# Editing an antibody Fv against a Porcisia hertigi ACB domain-containing protein

The target was the ACB domain-containing protein from Porcisia hertigi.

Target sequence: MSAADFNAALAYVRSLPKERSAKIDNNTKLKFYSLYKQATEGDVKGPRPWAVKVEARAKWDAWNSCKGMSSDDAKAAYVKTLVAVLKARGIQLKFGAKVPSKL

Starting Fv, with its heavy chain (HC) and light chain (LC) each numbered sequentially: VH: EVQLVESGGGLVQPGGSLRLSCAASGYDITSDTMHWVRQAPGKGLEWVGYNDPSAGSTNYNEKFKGRFTISSDKSKNTAYLQMNSLRAEDTAVYYCSRLSFWTPTEYWGQGTLVTVSS VL: DIQMTQSPSSLSASVGDRVTITCRASQAIYYVLAWYQQKPGKAPKLLIYSASNLETGVPSRFSGSGSGTDFTLTISSLQPEDFATYYCQESILLRFTFGQGTKVEIK

In silico complex, binder last:
């Protein structure tokens, strides 16, 4: 698993049309968010938000579940998560019409 | 109707400090990242950094690290840019901008002018 | 860090002209590129997101193309309200990198 594969997966997710991104369930969104944060910023920072801050707390909890995971492992997990999500929807991922930088 | 309103700009002497505020309405700031972007007179747009209010994390353009601090107060739905050790080259209009990880929505404040002059 | 190189830095054009502005990234950003229009004294306005998607309310004379490192903004028939400065911007890692800008002036 390479940094180029992670960058391609991230770009795919962030380039989704609004109609497509709106159909992704919240748990899947949180999984992508948490792996991205772990990969780019390391372990979760700051105290757990209060229960009344539902969205902030969910994001913190998801990131905290990745605690201790290395940047490389988080990147690999991000790519695997995207592949699994697309496969479940009958989409075989080919990284780009443009080839990832490692090719 | 999402609105971002910057405030706290003004005239300050070199070496001084100033805190800018970005008051958000129409959404909870913990949903997205809040970015600060500046533009010196007659110059292009320059990214300062962001805060992720949901986790309190920050990320800075290396140029400003150490002098500028980005933060937020979730209870006031407001982001902040603390600027210390100001220099004449920090004179600019400062914008806050929302960026969503999941939706390519874009909202900018009107900007607040900071002038650093003797 | 990613650098965004935008060209030309300025151009003069007449109403009705086809205008093309290019942007090059120092490394692959795939499709995570936006185009902004800015008029004096105003905040930037989003025109194009994800390289080619037109933002709501933006006239169809604006179009974007490209992927990877090379991107183009096209105005098919320049209108008087299109005289402004245009910026490309990448945000692949939630960090913003702007091109230097292209000032489009009336001839």
């Amino acid at each position: 698993m390479s940094a180029a594969d992670f960058n391609a997966a991230l770009a795919y997710v962030r380039s989704l049309p609004k109609e497509r991104s709106a159909k992704i369930d919240n748990n899947t969104k949180l999984k992508f968010y948490s792996l991205y944060k772990q990969a780019t910023e390391g372990d979760v920072k700051g105290p757990r938000p209060w229960a009344v801050k539902v969205e902030a707390r969910a994001k913190w909890d998801a990131w905290n579940s990745c605690k201790g995971m290395s940047s490389d492992d988080a990147k690999a997990a991000y790519v695997k998560t995207l592949v699994a999500v697309l496969k479940a929807r009958g989409i075989q991922l080919k990284f780009g019409a443009k080839v990832p930088s490692k090719l | 109707e999402v609105q971002l309103v910057e405030s706290g700009g003004g005239l300050v002497q070199p070496g001084g400090s100033l805190r800018l505020s970005c008051a958000a309405s129409g959404y909870d700031i913990t949903s997205d990242t809040m970015h600060w972007v500046r533009q010196a007179p007659g110059k292009g747009l320059e990214w300062v950094g962001y805060n992720d209010p949901s986790a309190g994390s920050t990320n800075y353009n290396e140029k400003f690290k150490g002098r500028f601090t980005i933060s937020s107060d979730k209870s006031k739905n407001t982001a902040y840019l603390q600027m210390n050790s100001l220099r004449a080259e920090d004179t600019a209009v400062y914008y806050c901008s929302r960026l969503s990880f999941w939706t390519p929505t874009e909202y900018w404040g009107q900007g607040t002018l900071v002038t650093v002059s003797s | 860090d990613i650098q965004m190189t935008q060209s030309p830095s300025s151009l003069s054009a007449s109403v009705g002209d086809r205008v093309t502005i290019t942007c090059r990234a120092s490394q692959a950003i795939y499709y995570v590129l936006a185009w902004y229009q800015q008029k004096p004294g105003k905040a930037p306005k989003l025109l194009i997101y994800s390289a080619s998607n037109l933002e709501t309310g933006v006239p169809s004379r604006f179009s974007g193309s490209g992927s990877g490192t090379d991107f183009t903004l096209t105005i098919s028939s320049l209108q008087p309200e299109d005289f402004a400065t245009y910026y490309c911007q990448e945000s692949i890692l939630l960090r913003f990198t702007f091109g230097q800008g292209t000032k489009v002036e009336i001839k």

Every structure and effect on binding described here was computed, so each is a plausible estimate rather than a measurement.

## HC F101Y + LC I92L

Predicted binding strength for the HC F101Y + LC I92L variant was higher than for the starting design. In CDR-H3, HC F101 had rested against target L10 and Y36. Tyrosine, the same ring with a hydroxyl added, stayed against Y36 and made a backbone hydrogen bond to target R14. In CDR-L3, LC L92 kept the contact with target A11 and also bonded to R14 through its backbone, while LC S91 lost its side-chain bond there.

Backbone carbonyls are good partners for arginine, so a better fit around target R14 may explain the gain, though neither edit was tested alone. Both were carried forward.

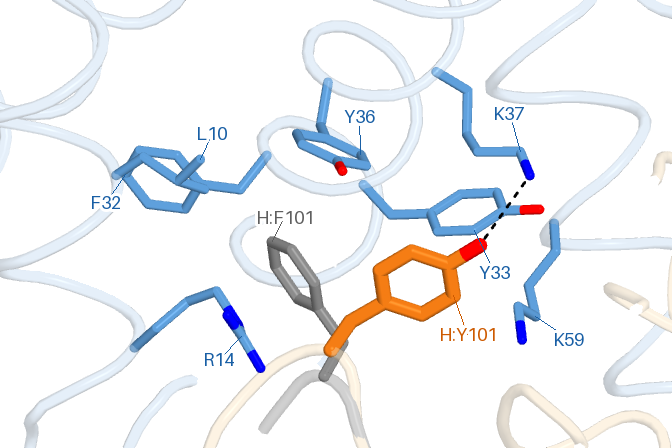
HC F101Y near target L10, R14, Y36 and K37, with the old side chain in gray, the new one in orange and target residues in blue. Dashes in these pictures mark polar contacts in a single prediction; only those that persist from model to model count as bonds in the text.

## LC L93N

Put simply, LC L93N was predicted to leave the binder holding on about as tightly as before. This CDR-L3 leucine had made a backbone hydrogen bond to target Y36, whereas the polar asparagine only grazed target N7, L10 and Y36. The contacts did not explain why losing that bond cost so little. The best design so far kept its leucine.

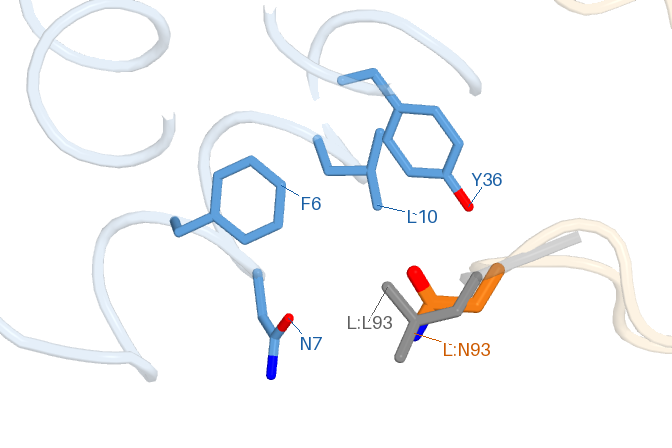
LC L93N beside target F6, N7, L10 and Y36.

## LC F96L

For modelled binding to the target, LC F96L was beneficial. Neither phenylalanine nor leucine at this CDR-L3 position touched the target consistently, so direct contacts offered no explanation. The smaller side chain may have let the neighboring loops settle differently. The edit was kept.

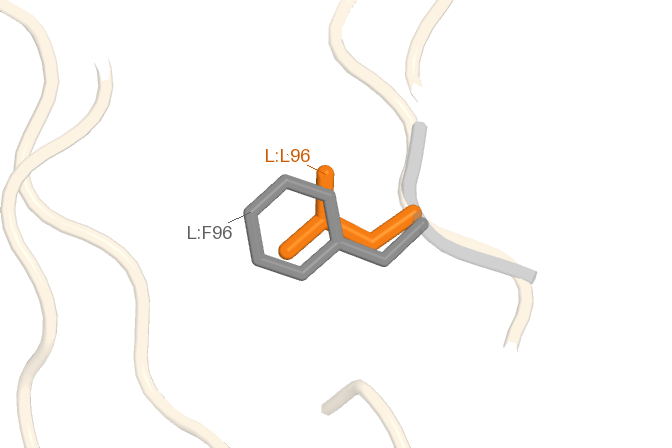
LC F96L, with no target residue near enough to be drawn.

## HC S54Y + LC N53R

The computed effect of HC S54Y + LC N53R on binding was favorable. In CDR-H2, HC S54 had hydrogen-bonded to target Y33 and touched target A56 and K59. Tyrosine preserved those contacts and also lay against the target's aromatic Y33, W60 and W63. In CDR-L2, LC N53 had only skimmed the target, while arginine reached target P17.

CDR-H1 changed partners too: HC D28 gained a salt bridge to target K53, HC T30 lost target A56 and K59, and HC S31 lost its bond to target E55. The new contacts presumably outweighed the losses, but the credit could not be divided. Both edits were carried forward.

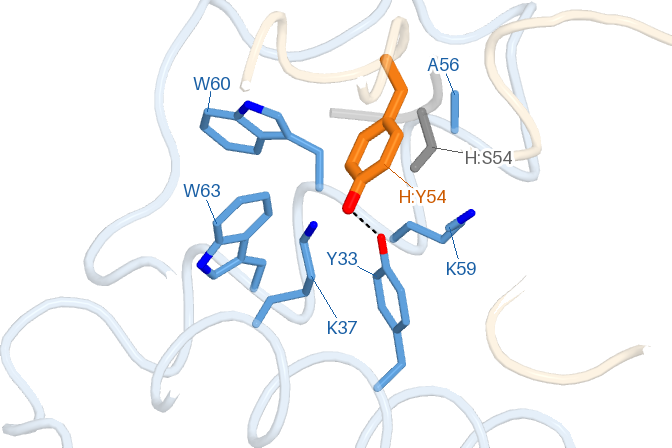
HC S54Y among target Y33, A56, K59, W60 and W63.

## LC L94F

The predicted verdict on LC L94F was a greatly impaired binder. At this CDR-L3 position, leucine and phenylalanine both leaned on target R14 and Y36, so the differences lay elsewhere. Hydrogen bonds from HC Y50 to target E41 and from HC Y54 to target Y33 disappeared, as did the HC D28 salt bridge. HC T30 and S31 recovered their hydrogen bonds, and HC Y54 found the backbone of target W60, evidently without compensating. The larger, rigid ring may have disturbed how the heavy chain met the target. Leucine stayed.

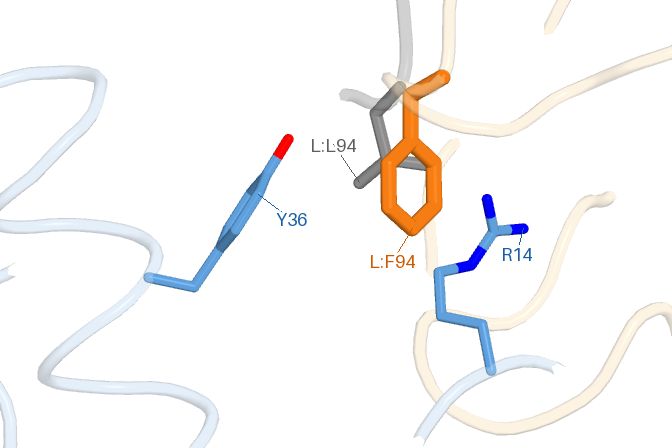
LC L94F next to target R14 and Y36.

## HC A55V

Modelled binding strength for the HC A55V variant was far lower than for the best design so far. This CDR-H2 alanine had touched target W63, and valine reached target W60 as well. However, the adjacent HC Y54 lost its own contact with W60, and LC L94 lost target R14, although HC S57 gained a hydrogen bond to target K37. One reading is that a branched valine and a bulky tyrosine competed for the same space. The edit was not kept.

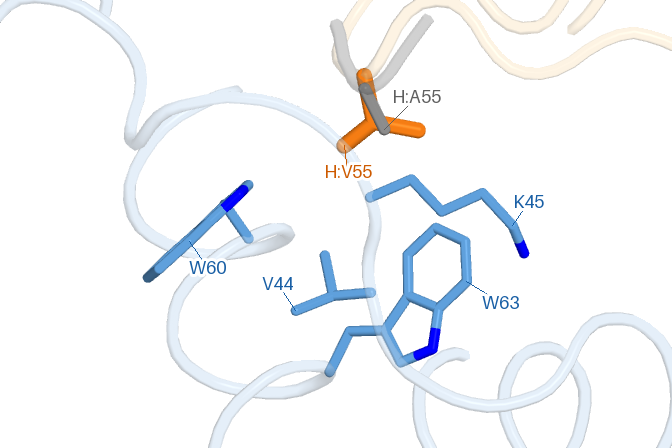
HC A55V with target V44, K45, W60 and W63.

## HC Y54A + HC W102F

In short, HC Y54A + HC W102F was expected to make the binder stick more tightly. HC A54 gave up the tyrosine's aromatic contacts and its bond to target Y33, retaining only target A56 and K59. In CDR-H3, HC F102 sat against target V13, K29 and F32 as tryptophan had, losing target I24 but adding a backbone hydrogen bond to target R14.

HC T30 and S31 regained their original contacts, and HC D52 no longer lay close to the like-charged target E41. The HC D28 salt bridge was lost, as was a contact between HC Y101 and target L10. Smaller side chains may have seated the heavy-chain loops better, though either edit could have been responsible. Both were carried forward.

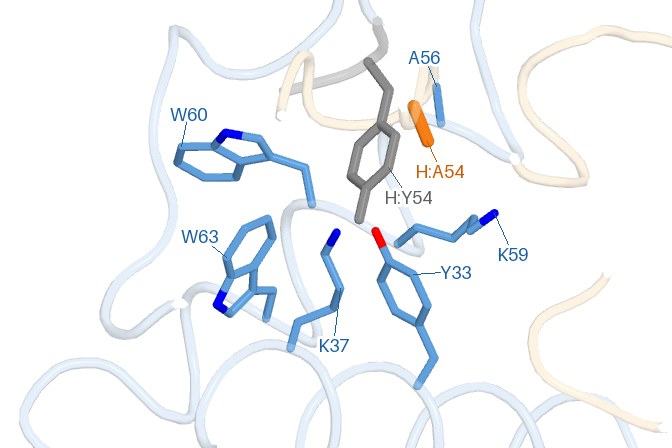
HC Y54A facing target Y33, A56, K59, W60 and W63.

## HC T103G + LC L94F

For predicted binding, HC T103G + LC L94F was harmful. In CDR-H3, HC T103 had bonded to the backbone of target L16 and touched target K18. Glycine, lacking a side chain, made a backbone-to-backbone bond with target R14 instead. LC F94 kept leucine's partners, but HC Y101 lost its hydrogen bonds to target R14 and K37. Since LC L94F had already fared badly alone, the glycine's own effect remained unclear. Neither edit was kept.

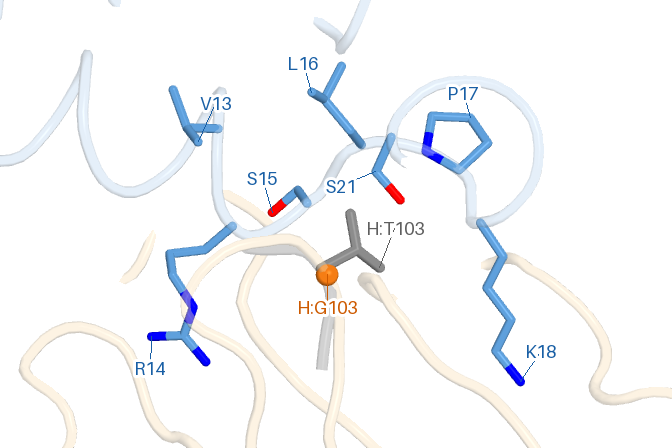
HC T103G alongside target R14, L16 and K18.

## LC L93N + LC L94F

The modelled effect of LC L93N + LC L94F on binding was detrimental. LC L93 had touched target L10 and bonded through its backbone to target Y36, which asparagine merely brushed. LC F94 again met target R14 and Y36, while LC L92 lost target N7. The earlier single edits pointed to phenylalanine as the likelier cause. Both leucines stayed.

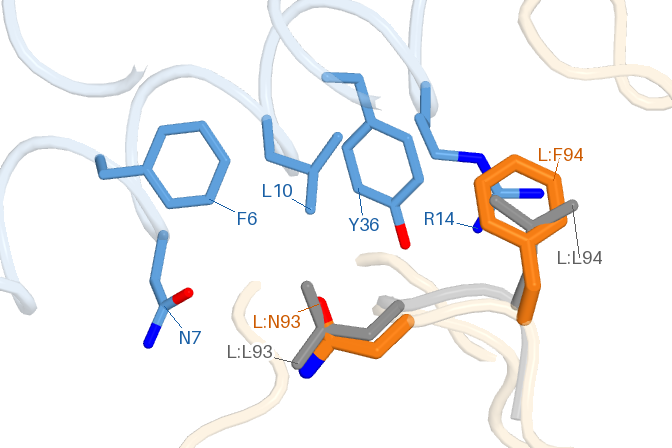
LC L93N + LC L94F near target N7, L10, R14 and Y36.

## HC S31R + LC Y49I

For HC S31R + LC Y49I, the computed verdict was an impaired binder. In CDR-H1, arginine turned the serine's hydrogen bond with target E55 into a salt bridge and kept the backbone bond to target K59. The framework residue LC Y49 had lain against target K18 and bonded to its backbone, whereas isoleucine made no lasting contact.

The salt bridge from LC E55 to target K18 also went, along with the HC F102 bond to target R14, and contacts around target S15 were reshuffled. Releasing K18 plausibly cost more than the new charge pair offered. Both edits were dropped.

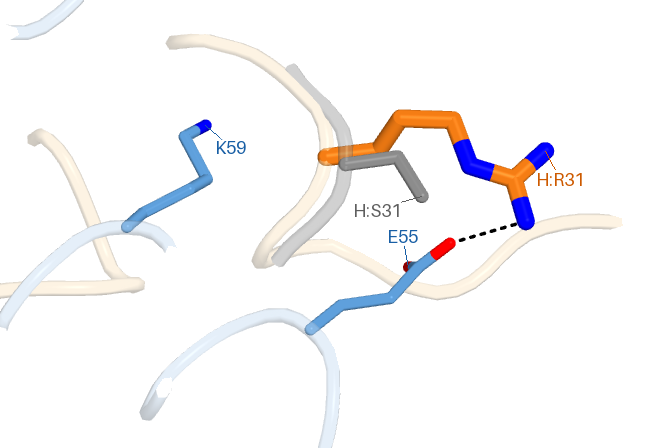
HC S31R with target E55 and K59.

## HC M34I + HC A55V + LC Y31K

Predicted binding strength for the HC M34I + HC A55V + LC Y31K variant exceeded that of the best design so far. HC V55 touched target K59, W60 and W63, where alanine had reached only W63, and the framework residue HC K74 gained contact with target A56. HC position 34, in CDR-H1, had no persistent target contact before or after, and LC position 31, in CDR-L1, remained on the fringe near target S15.

Valine had been very costly beside HC Y54, but its neighbor was now alanine, which may have left it room. The other two edits could also have contributed indirectly. All three were carried forward.

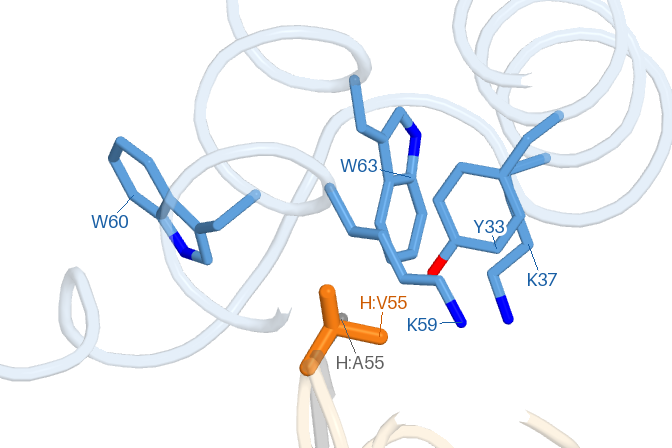
HC A55V among target Y33, K37, K59, W60 and W63.

## HC S31I + HC D32E

Put simply, HC S31I + HC D32E was predicted to make the binder stick far less tightly. Isoleucine had no hydroxyl to offer target E55, and the serine's backbone bond to target K59 vanished too. HC D32 had grazed K59, while the longer glutamate found no stable partner. CDR-H3 also lost hydrogen bonds to target R14 and L16, suggesting that the disturbance spread beyond CDR-H1. Neither edit was kept.

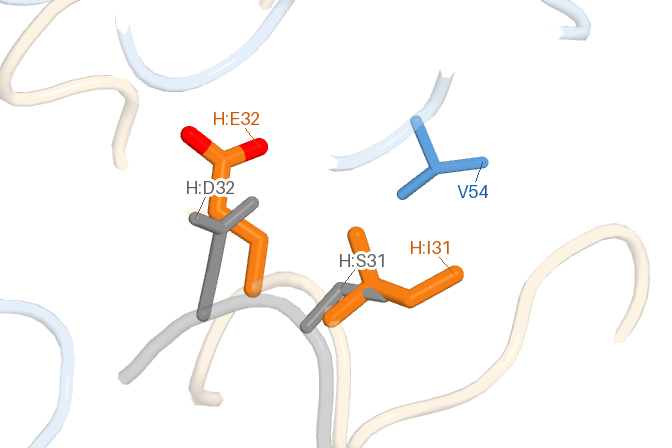
HC S31I + HC D32E near target V54, with the old binder laid onto the new pose.

## LC V32I + LC Y49N + LC S91T

For computed binding, LC V32I + LC Y49N + LC S91T was very harmful. In CDR-L1, isoleucine extended valine's contact with target A11 to target R14 and S15. LC T91 kept the backbone bond to R14, but LC N49 lost the tyrosine's hold on target K18. The whole pose shifted, and CDR-H3 lost contacts with target R14 and L16. Extra bulk near R14, the missing ring at K18, or both may have displaced the binder. The edits were discarded.

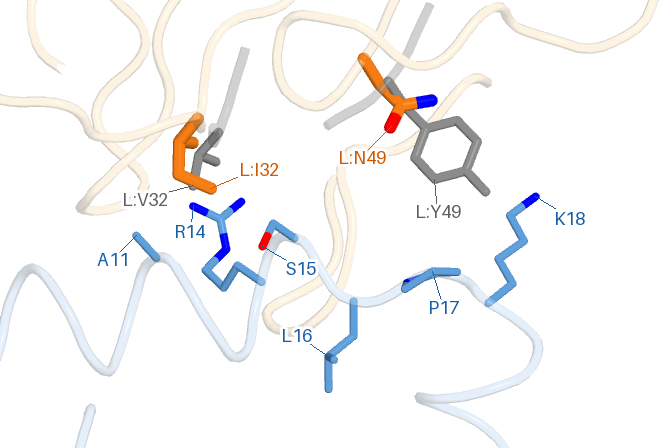
LC V32I + LC Y49N beside target A11, R14, S15 and K18.

## LC Y49M + LC S50P + LC L93D

The expected effect of LC Y49M + LC S50P + LC L93D on binding was detrimental. Methionine did not maintain the contact with target K18. In CDR-L2, proline still touched target S15 but could not donate serine's hydrogen bond to its backbone. LC D93 retained the backbone bond to target Y36 while losing the hydrophobic contact with target L10. A new salt bridge between LC R53 and target E19 apparently fell short of repaying these losses. None of the edits was kept.

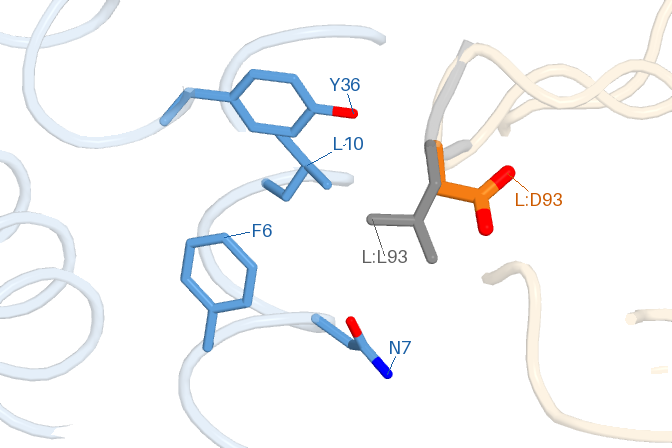
LC L93D next to target F6, N7, L10 and Y36.

## HC D52N + LC K31H

On HC D52N + LC K31H, the predicted verdict was a severely impaired binder. No reliable pose emerged, so the new contacts could not be read. In CDR-H2, HC D52 had hydrogen-bonded to target Y33 and formed a salt bridge with target K37, whereas LC K31 had only skimmed the surface. Losing the aspartate's charge was therefore the likelier cause, though it was not isolated. Neither edit was kept.

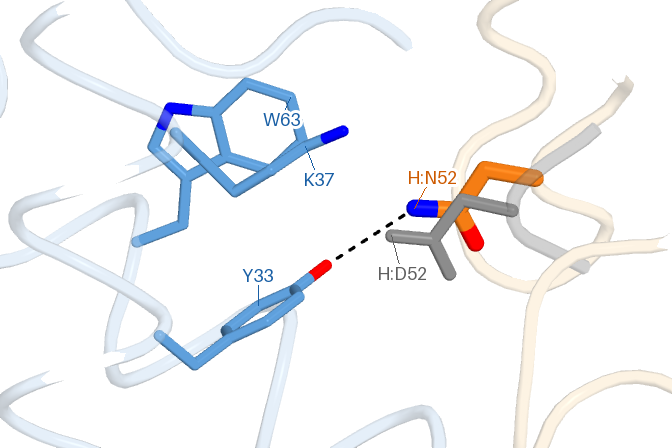
HC D52N with target Y33, K37 and W63.

## The final design

The best design overall carried HC M34I + S54A + A55V + F101Y + W102F and LC Y31K + N53R + I92L + F96L. It was predicted to bind far better than the starting design, with a confidently modelled interface.

Final sequence: VH: EVQLVESGGGLVQPGGSLRLSCAASGYDITSDTIHWVRQAPGKGLEWVGYNDPAVGSTNYNEKFKGRFTISSDKSKNTAYLQMNSLRAEDTAVYYCSRLSYFTPTEYWGQGTLVTVSS VL: DIQMTQSPSSLSASVGDRVTITCRASQAIYKVLAWYQQKPGKAPKLLIYSASRLETGVPSRFSGSGSGTDFTLTISSLQPEDFATYYCQESLLLRLTFGQGTKVEIK

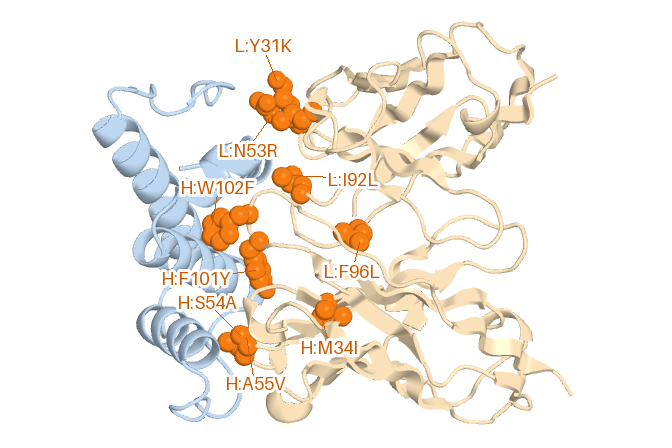
The whole final complex, with the target in pale blue, the binder in pale orange and side chains that differ from the start as orange spheres.

## What this target wants from a binder

The predictions favored surrounding target R14 with backbone hydrogen bonds, from HC S100, Y101 and F102 and LC S91 and L92. Aromatic rings at HC 101 and 102 covered the target surface around V13, F32 and Y36, supported by leucines at LC 92 and 94.

They also favored keeping the polar partners: an acid at HC 52 for target K37, and hydroxyls at HC 31 for target E55 and at HC 50 and 57 for target E41. Target K18 was best served by LC Y49 together with LC E55. Near target W60 and W63, a small HC 54 paired well with valine at HC 55.

The predictions argued most directly against phenylalanine at LC 94 and against HC V55 beside HC Y54. Every variant that replaced LC Y49, HC S31 or HC D52 also had weaker predicted binding, although those replacements always came with other edits.